Q: What surface of the target does this antibody Fv cover?

A: The target is a bacterial helix-turn-helix transcriptional regulator, and the modelled site spans several helical stretches and their adjoining loops, rich in charged and polar side chains.

Q: Here is the target: MSEPGQPVFGEIIRDSRKKRGWSQTELGEKAGVSRPTIARVEANNDVTTATIAKIAHALGLTLELKGGD

Here is the starting binder: VH: QVQLQQSGPRLVRPSQTLSLTCAISGDSVSSKDEEWSWIRQSPSRGLEWLGRTYLFFSWNNDYAVSVKSRITVNPDTSRNQFTLQLNSVTPEDTALYYCARDGGDEGGTPANGIDYWGQGTLVTVSS VL: QSALTQPASVSGSPGQSITISCTGTSSDVGYGDLVNWYQQHPDKAPKVLLYEVSKRPSGVSSRFSGSKSGNTASLTISGLQAEDQADYHCSSSDSNDHWVFGGGTKLTVL

Here is the predicted structure of the unmutated complex.
Amino acid sequence: MSEPGQPVFGEIIRDSRKKRGWSQTELGEKAGVSRPTIARVEANNDVTTATIAKIAHALGLTLELKGGD
Amino acid sequence: QVQLQQSGPRLVRPSQTLSLTCAISGDSVSSKDEEWSWIRQSPSRGLEWLGRTYLFFSWNNDYAVSVKSRITVNPDTSRNQFTLQLNSVTPEDTALYYCARDGGDEGGTPANGIDYWGQGTLVTVSS
Amino acid sequence: QSALTQPASVSGSPGQSITISCTGTSSDVGYGDLVNWYQQHPDKAPKVLLYEVSKRPSGVSSRFSGSKSGNTASLTISGLQAEDQADYHCSSSDSNDHWVFGGGTKLTVL
Repeated sequence: MSEPGQPVFGEIIRDSRKKRGWSQTELGEKAGVSRPTIARVEANNDVTTATIAKIAHALGLTLELKGGD
Repeated sequence: QVQLQQSGPRLVRPSQTLSLTCAISGDSVSSKDEEWSWIRQSPSRGLEWLGRTYLFFSWNNDYAVSVKSRITVNPDTSRNQFTLQLNSVTPEDTALYYCARDGGDEGGTPANGIDYWGQGTLVTVSS
Repeated sequence: QSALTQPASVSGSPGQSITISCTGTSSDVGYGDLVNWYQQHPDKAPKVLLYEVSKRPSGVSSRFSGSKSGNTASLTISGLQAEDQADYHCSSSDSNDHWVFGGGTKLTVL
């Protein structure tokens, strides 16, 4: 179960990257961010929404906010 | 299979430049999936990461704040090695110096951690 | 001196479990999950034991486990064995993407 208040984008990004057979460096090149930035995002470090959006776009993912019921 | 082999002087006088070399076998310094670091160890400070070099479009460097004004880490792609230069050394720079690989996301090799270390070079800074 | 705080020493008997703590700040251990543990036997280079808080590289025993809560990471060694006697170092990536280390913990197996 995920903890409340902590985003867990890292697992989704890592799984999506691995499905494509991409290294962290390769995803970084496609997203315009460095390999250390990919590593931080995949390890659930606190990063900006703009950074996550670049990575999601490179992976063909969309970011959505959903309200509780 | 990956090995890091260090060389360089073991005694350096204060105010001079400490220079060490790390030769890589079983991997390439130009590998896009790895970063190449220097780390030192002393009884008083324990392990201390100093800096790294890595290839992302072009060669990039990242240095610990404590040494940023004095440190340079350079790749040497023709010899498959990377170097440490630490300027203006004092006796407080006496330590066991390691070169290291910060591994990529390869099977069996841990991502986002230092998975290979050189043998260590004890450098003494003394008059 | 060290950025992360570890106990200087811990001890245990064969077969017991022990836990080593590693406390940092919201700018390092609390910043994300790039938290690693290294084992170092005398006169040897450190060896990665755990990465990303709790993941084990190939060849590392499941007796080693890790967790993190807030600004504190923990390494637990179950079923202590004589060969576990070593120094243990935690590290974390900080908000500048630099590695910082704890001061190290000497584990003695009685």

How should I read the results?

A: All structures and binding effects here are inferred by computation, not observed. Binder residues are marked VH or VL, and numbering runs sequentially along each chain rather than by an antibody scheme.

Q: Is combining VH F56H in CDR-H2, VL D33L in CDR-L1 and VL K55N in CDR-L2 bad news for binding?

A: The starting binder has no reliable placement on the target, so its contacts are unknown. Yes, the prediction is bad news. This design cannot be placed either, and the effect of changing the ring cannot be separated from that of removing two charges.

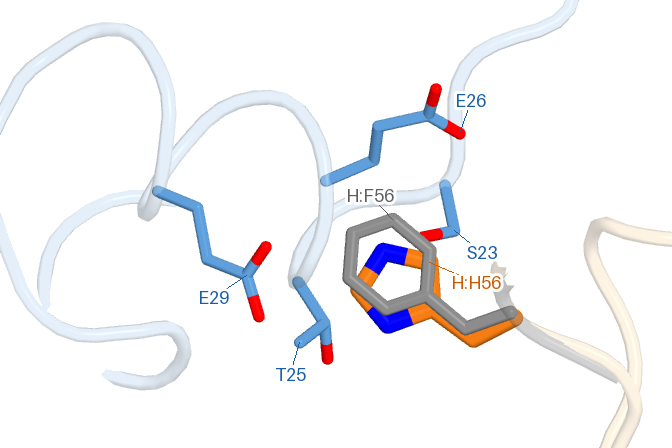
VH F56H near target T25, E26 and E29, with the old binder laid onto the new pose, the old side chain gray, the new orange and target residues blue. Only one of the repeated predictions is pictured each time, with dashes for its possible hydrogen bonds; only those that persist from model to model count as bonds in the text.

Q: VH F56H paired with VL L34Y, in CDR-L1, would impair recognition. True?

A: True, predicted recognition is impaired. Both mutations put polar groups on hydrophobic positions, but there are no trustworthy contacts to explain the loss.

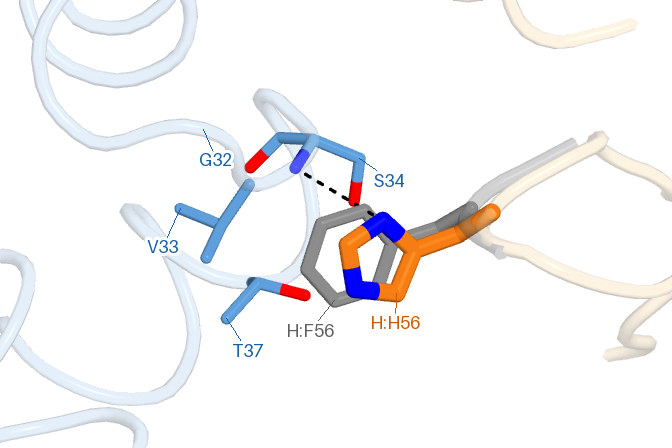
VH F56H near target V33, S34 and T37, with the old binder overlaid on the new pose.

Q: Suppose I introduce VH F56Y and VL L34F. What happens to binding?

A: Modelled binding decreases. One position gains a hydroxyl and the other an aromatic ring, and the binder's placement remains uncertain.

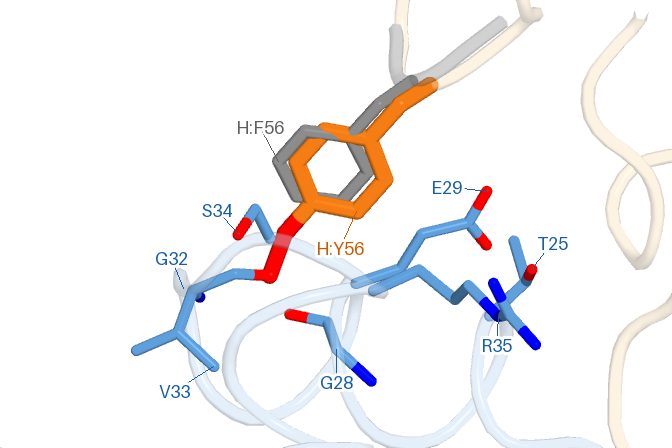
VH F56Y beside target G28, E29, G32, V33 and S34.

Q: Is the combination of VH Y54F and VH F56L in CDR-H2 with VL D97E in CDR-L3 harmful or helpful?

A: Harmful, the prediction suggests. CDR-H2 loses a hydroxyl and a ring while the VL acid lengthens, and no dependable structure shows which matters.

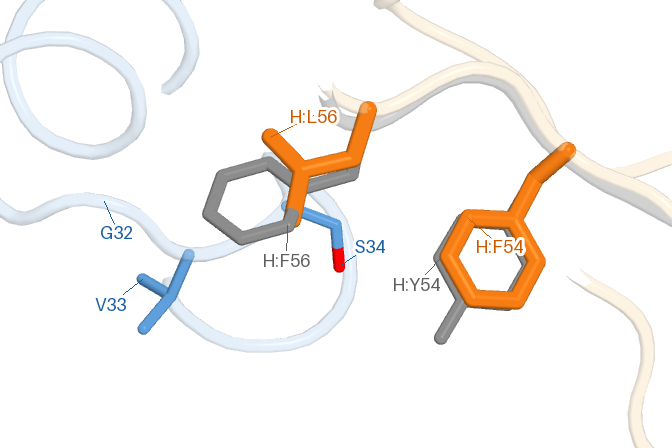
VH F56L and VH Y54F near target G32, V33 and S34, with the old binder overlaid on the new pose.

Q: Tell me whether VH K32R, in CDR-H1, improves affinity.

A: No, computed affinity is about steady, so the parent sequence stays. The arginine does have definable contacts: a backbone hydrogen bond to target T25 and a salt bridge with target E29. Lysine is positive too, which may explain the similar result.

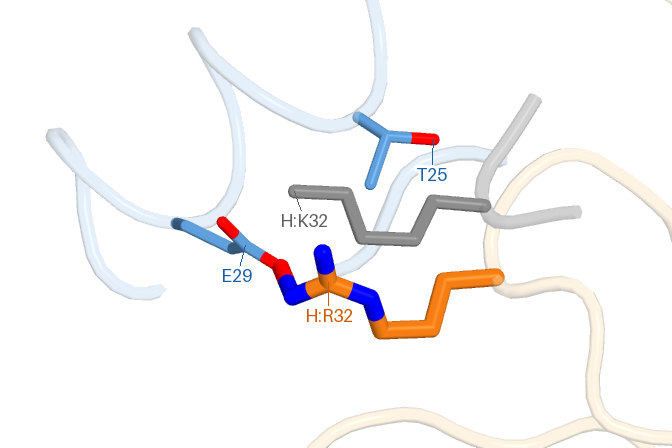
VH K32R with target T25 and E29.

Q: How do VH K32N, VL L34F and the CDR-H3 mutation VH N112L together change affinity?

A: They probably lower it, by the prediction. A positive charge disappears and a polar amide turns hydrophobic, but the complex is too uncertain to assign blame.

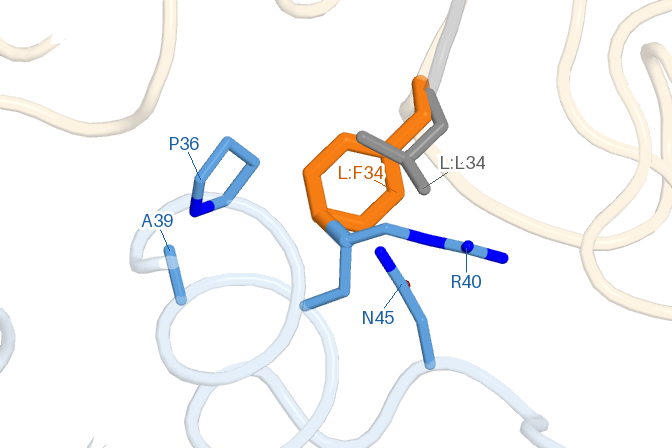
VL L34F near target P36, A39, R40 and N45, with the old binder overlaid on the new pose.

Q: Is VH F56K alone bad news?

A: Yes, it is bad news for predicted binding. No reliable contacts emerge, though a flexible, charged chain is plausibly a poor substitute for a flat hydrophobic ring.

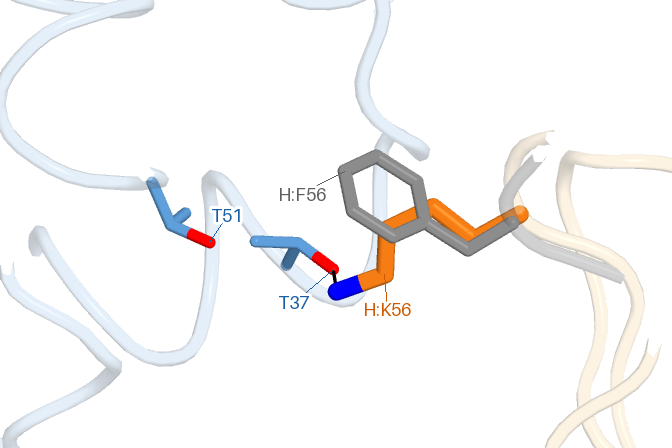
VH F56K near target T37 and T51, with the old binder overlaid on the new pose.

Q: VH F56H by itself would impair recognition. True?

A: True, recognition is expected to suffer, again without a settled placement. Histidine is aromatic but smaller and more polar, so both single mutations suggest that phenylalanine's hydrophobic surface matters.

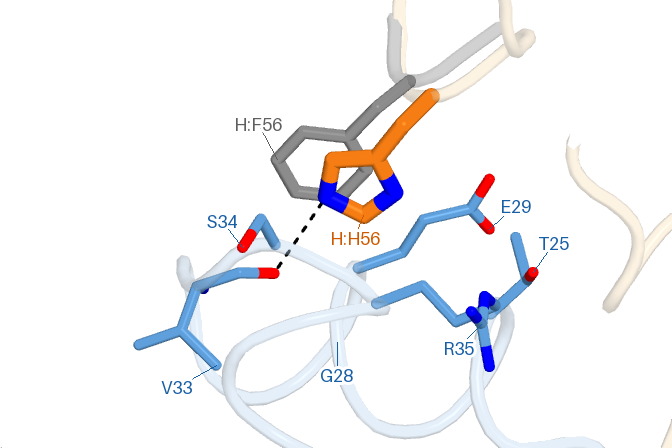
VH F56H beside target G28, E29, V33 and S34.

Q: If I introduce VH N112Y with VL L34Y, what happens to binding?

A: Predicted binding decreases. Two bulky tyrosines may be hard to accommodate, but there are no firm contacts to confirm that.

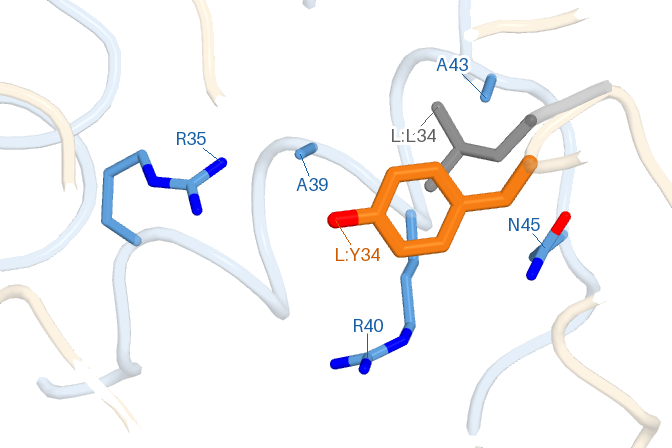
VL L34Y near target A39, R40, A43 and N45.

Q: Is VL Y31S, in CDR-L1, harmful or helpful?

A: Helpful, according to the prediction, and this design becomes the parent sequence. The binder now has a defined placement, in which the serine hydrogen-bonds to target N45 and pairs backbone to backbone with target D46. Removing the large ring probably lets the two loops approach.

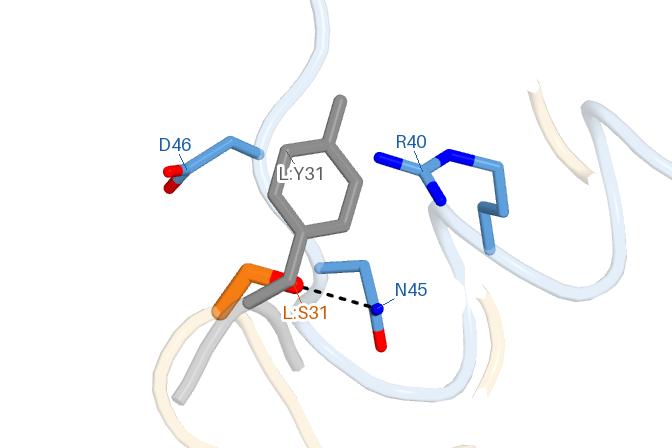
VL Y31S with target R40, N45 and D46.

Q: Tell me whether VH D33G, VH N112H and VL G32N together improve affinity.

A: In the parent sequence, VH D33 in CDR-H1 hydrogen-bonds to target S23 and T25. VH N112 hydrogen-bonds to target R35 and rests against target A39, while VL G32 grazes target A43, N44 and N45. No, predicted affinity drops sharply, and the defined placement is lost. Glycine cannot supply aspartate's side-chain bonds, and the two larger residues may crowd the interface; any of the three could be responsible.

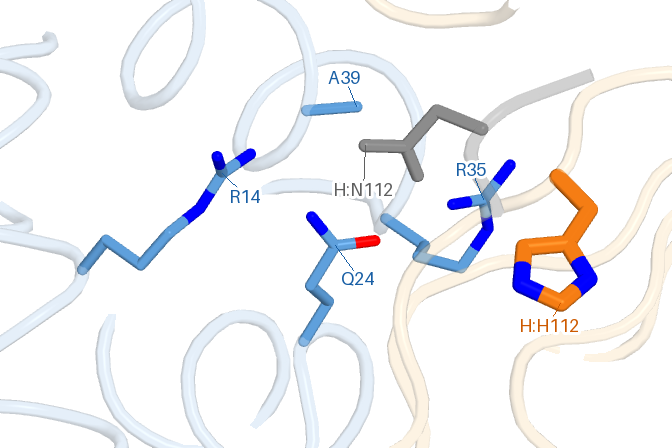
VH N112H near target Q24, R35 and A39, with the variant laid onto the earlier design's pose.

Q: How does VL S31N change affinity, given the serine's bonds to target N45 and D46?

A: It probably leaves modelled affinity unchanged, and it is not kept. Asparagine lies against both target residues and hydrogen-bonds with each. However, the bonds from VH D33 to target T25 and from VL L34 to target N45 disappear, so gains and losses may cancel.

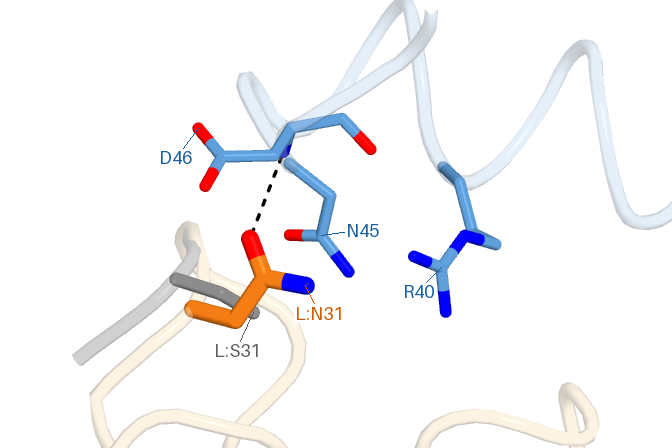
VL S31N with target R40, N45 and D46.

Q: Is combining VH K32R, VH G103R and VL H98N bad news?

A: VH K32 leans on target T25, makes a backbone hydrogen bond to it and forms a salt bridge with target E29. VH G103 in CDR-H3 just brushes target R35, and VL H98 in CDR-L3 has no lasting contact. No, it is very good news: predicted binding improves greatly, and all three enter the parent sequence.

Their own contacts hardly change. Elsewhere, VH E35 now meets target R35, VH E106 meets target S23, and VH N112 gains a hydrogen bond to target Q24. The loops may be seated better, but no single mutation can take the credit.

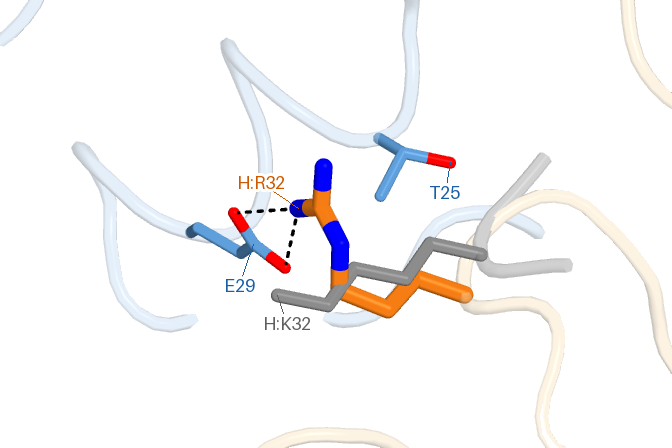
VH K32R beside target T25 and E29.

Q: VH R52 in CDR-H2 rests against target P36. VH R52I would impair recognition. True?

A: True, and severely so in the prediction. Isoleucine makes no stable target contact. In the other chain, VL S31 loses its bonds to target D46, and VL L34 comes away from target A39. Such distant losses suggest that the arginine helps organize the binding surface as a whole.

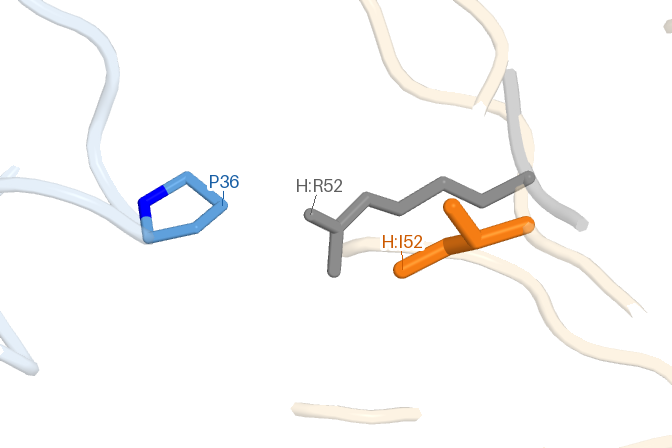
VH R52I with target P36.

Q: Suppose I introduce VH D102E in CDR-H3 and VL S93L in CDR-L3. What happens to binding?

A: VH D102 forms a salt bridge with target R35, and VL S93 touches and hydrogen-bonds to target R40. Computed binding increases, and both mutations join the parent sequence.

The glutamate has no persistent target contact, while the leucine fits against target P36 and R40. VL D97 shifts its packing from target R40 to P36, and VH R52 leaves that proline, so that contact seems dispensable. Nonpolar contact with the proline ring and the stem of target R40 may outweigh the lost polar bonds, though neither mutation is tested alone.

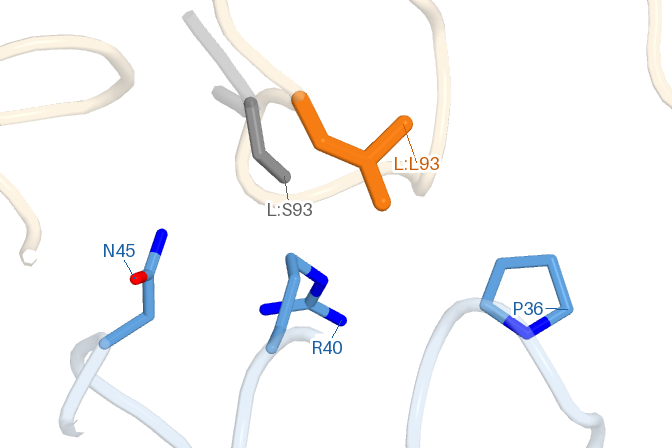
VL S93L with target P36, R40 and N45.

Q: VH Y54 lies against target S34, and VH E106 in CDR-H3 against target S23. Is VH Y54L with VH E106N harmful or helpful?

A: Neither, as far as the prediction shows, so the parent sequence stands. The leucine touches target P36, and the asparagine has no regular partner. VH D33 gains contacts with target T25 and R35, while VH R32 loses some with target T25 and E29, and VH E35 leaves target P36. It looks like an even trade.

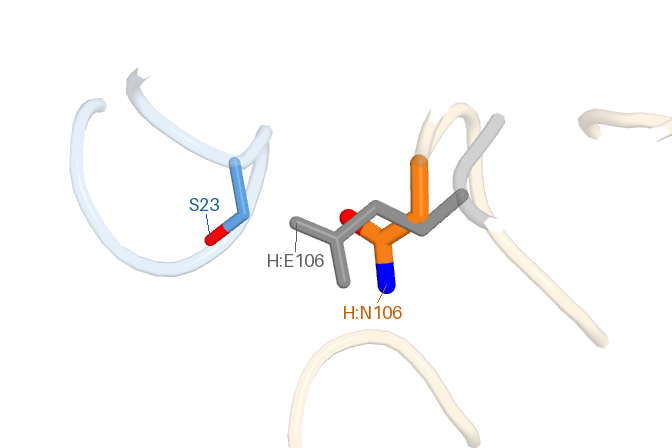
VH E106N with target S23.

Q: VL S31 now bonds to the backbone of target D46. Tell me whether VL S31K improves affinity.

A: No, expected affinity drops. Lysine lies along target N45 and D46 and forms a salt bridge with the latter, but the backbone bonds are gone. VL D33 also loses its packing against target A43, although VL D97 gains a hydrogen bond to target S34. Considering tyrosine, serine and asparagine too, this position seems to suit a short polar residue that allows close backbone approach.

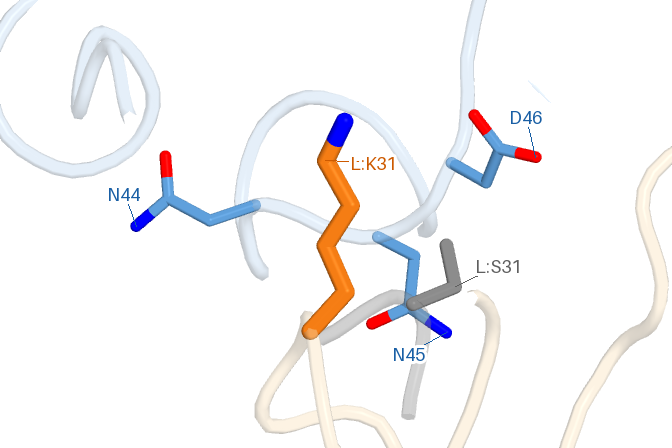
VL S31K near target N44, N45 and D46, with the old binder overlaid on the new pose.

Q: In CDR-H3, VH G104 skims target Q24 and R35, and VH E106 still touches target S23. How does VH G104S with VH E106T change affinity?

A: The pair probably lowers predicted affinity. Serine presses against target Q24 and R35, threonine loses target S23, and VH D105 moves away from the like charge of target E42. These contacts do not readily explain the decline; losing glycine's flexibility is one possibility.

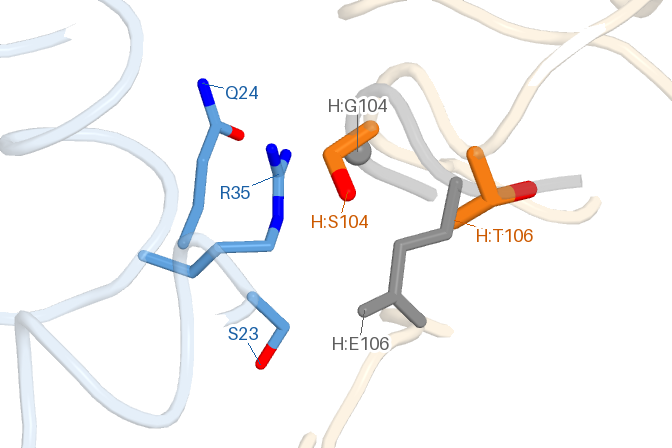
VH G104S and VH E106T with target S23, Q24 and R35.

Q: Which design is best overall?

A: The one carrying VH K32R, D102E and G103R with VL Y31S, S93L and H98N. It is predicted to bind far better than the start, with a confidently modelled interface.

Its sequence is: VH: QVQLQQSGPRLVRPSQTLSLTCAISGDSVSSRDEEWSWIRQSPSRGLEWLGRTYLFFSWNNDYAVSVKSRITVNPDTSRNQFTLQLNSVTPEDTALYYCARERGDEGGTPANGIDYWGQGTLVTVSS VL: QSALTQPASVSGSPGQSITISCTGTSSDVGSGDLVNWYQQHPDKAPKVLLYEVSKRPSGVSSRFSGSKSGNTASLTISGLQAEDQADYHCSSLDSNDNWVFGGGTKLTVL

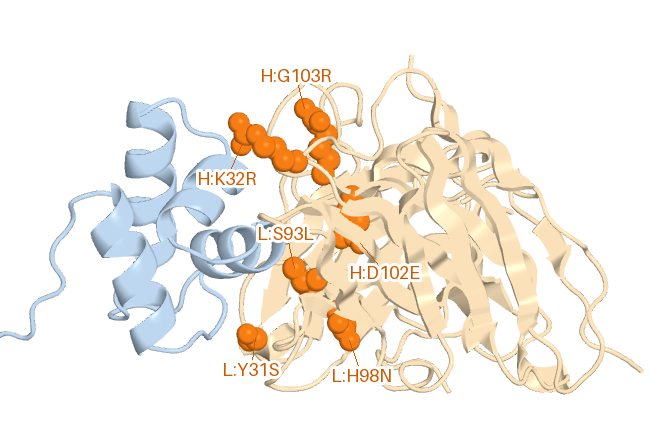
The whole final complex, with the target pale blue, the binder pale orange and side chains that differ from the start as orange spheres.

Q: What does this target want from a binder?

A: The predictions favor complementary charges around a closely packed center. In the best design, VH R32 pairs with target E29, and acids meet the target's basic residues: VH E35 with R35, VH D105 with R17 and K18, VL E52 with R14, and VL D97 with R40. Short polar side chains add hydrogen bonds, from VH D33 to target S23 and T25 and from VH N112 to target Q24 and R35. Most of these roles rest on modelled contacts rather than single mutations.

Hydrophobic residues supply the packing. VH F56 covers target G28, E29 and G32 through S34, VL L34 covers target A39, R40 and A43, and VL L93 covers target P36 and R40. A small polar residue at VL 31, serine or asparagine, is favored beside the backbone of target D46.

The predictions disfavor tyrosine or lysine at VL 31, histidine or lysine at VH 56, and especially isoleucine in place of VH R52. Replacing VH N112 or VL L34 also fares poorly, though only combinations test this. A new salt bridge is no guarantee of better predicted binding when it comes at the cost of close backbone pairing.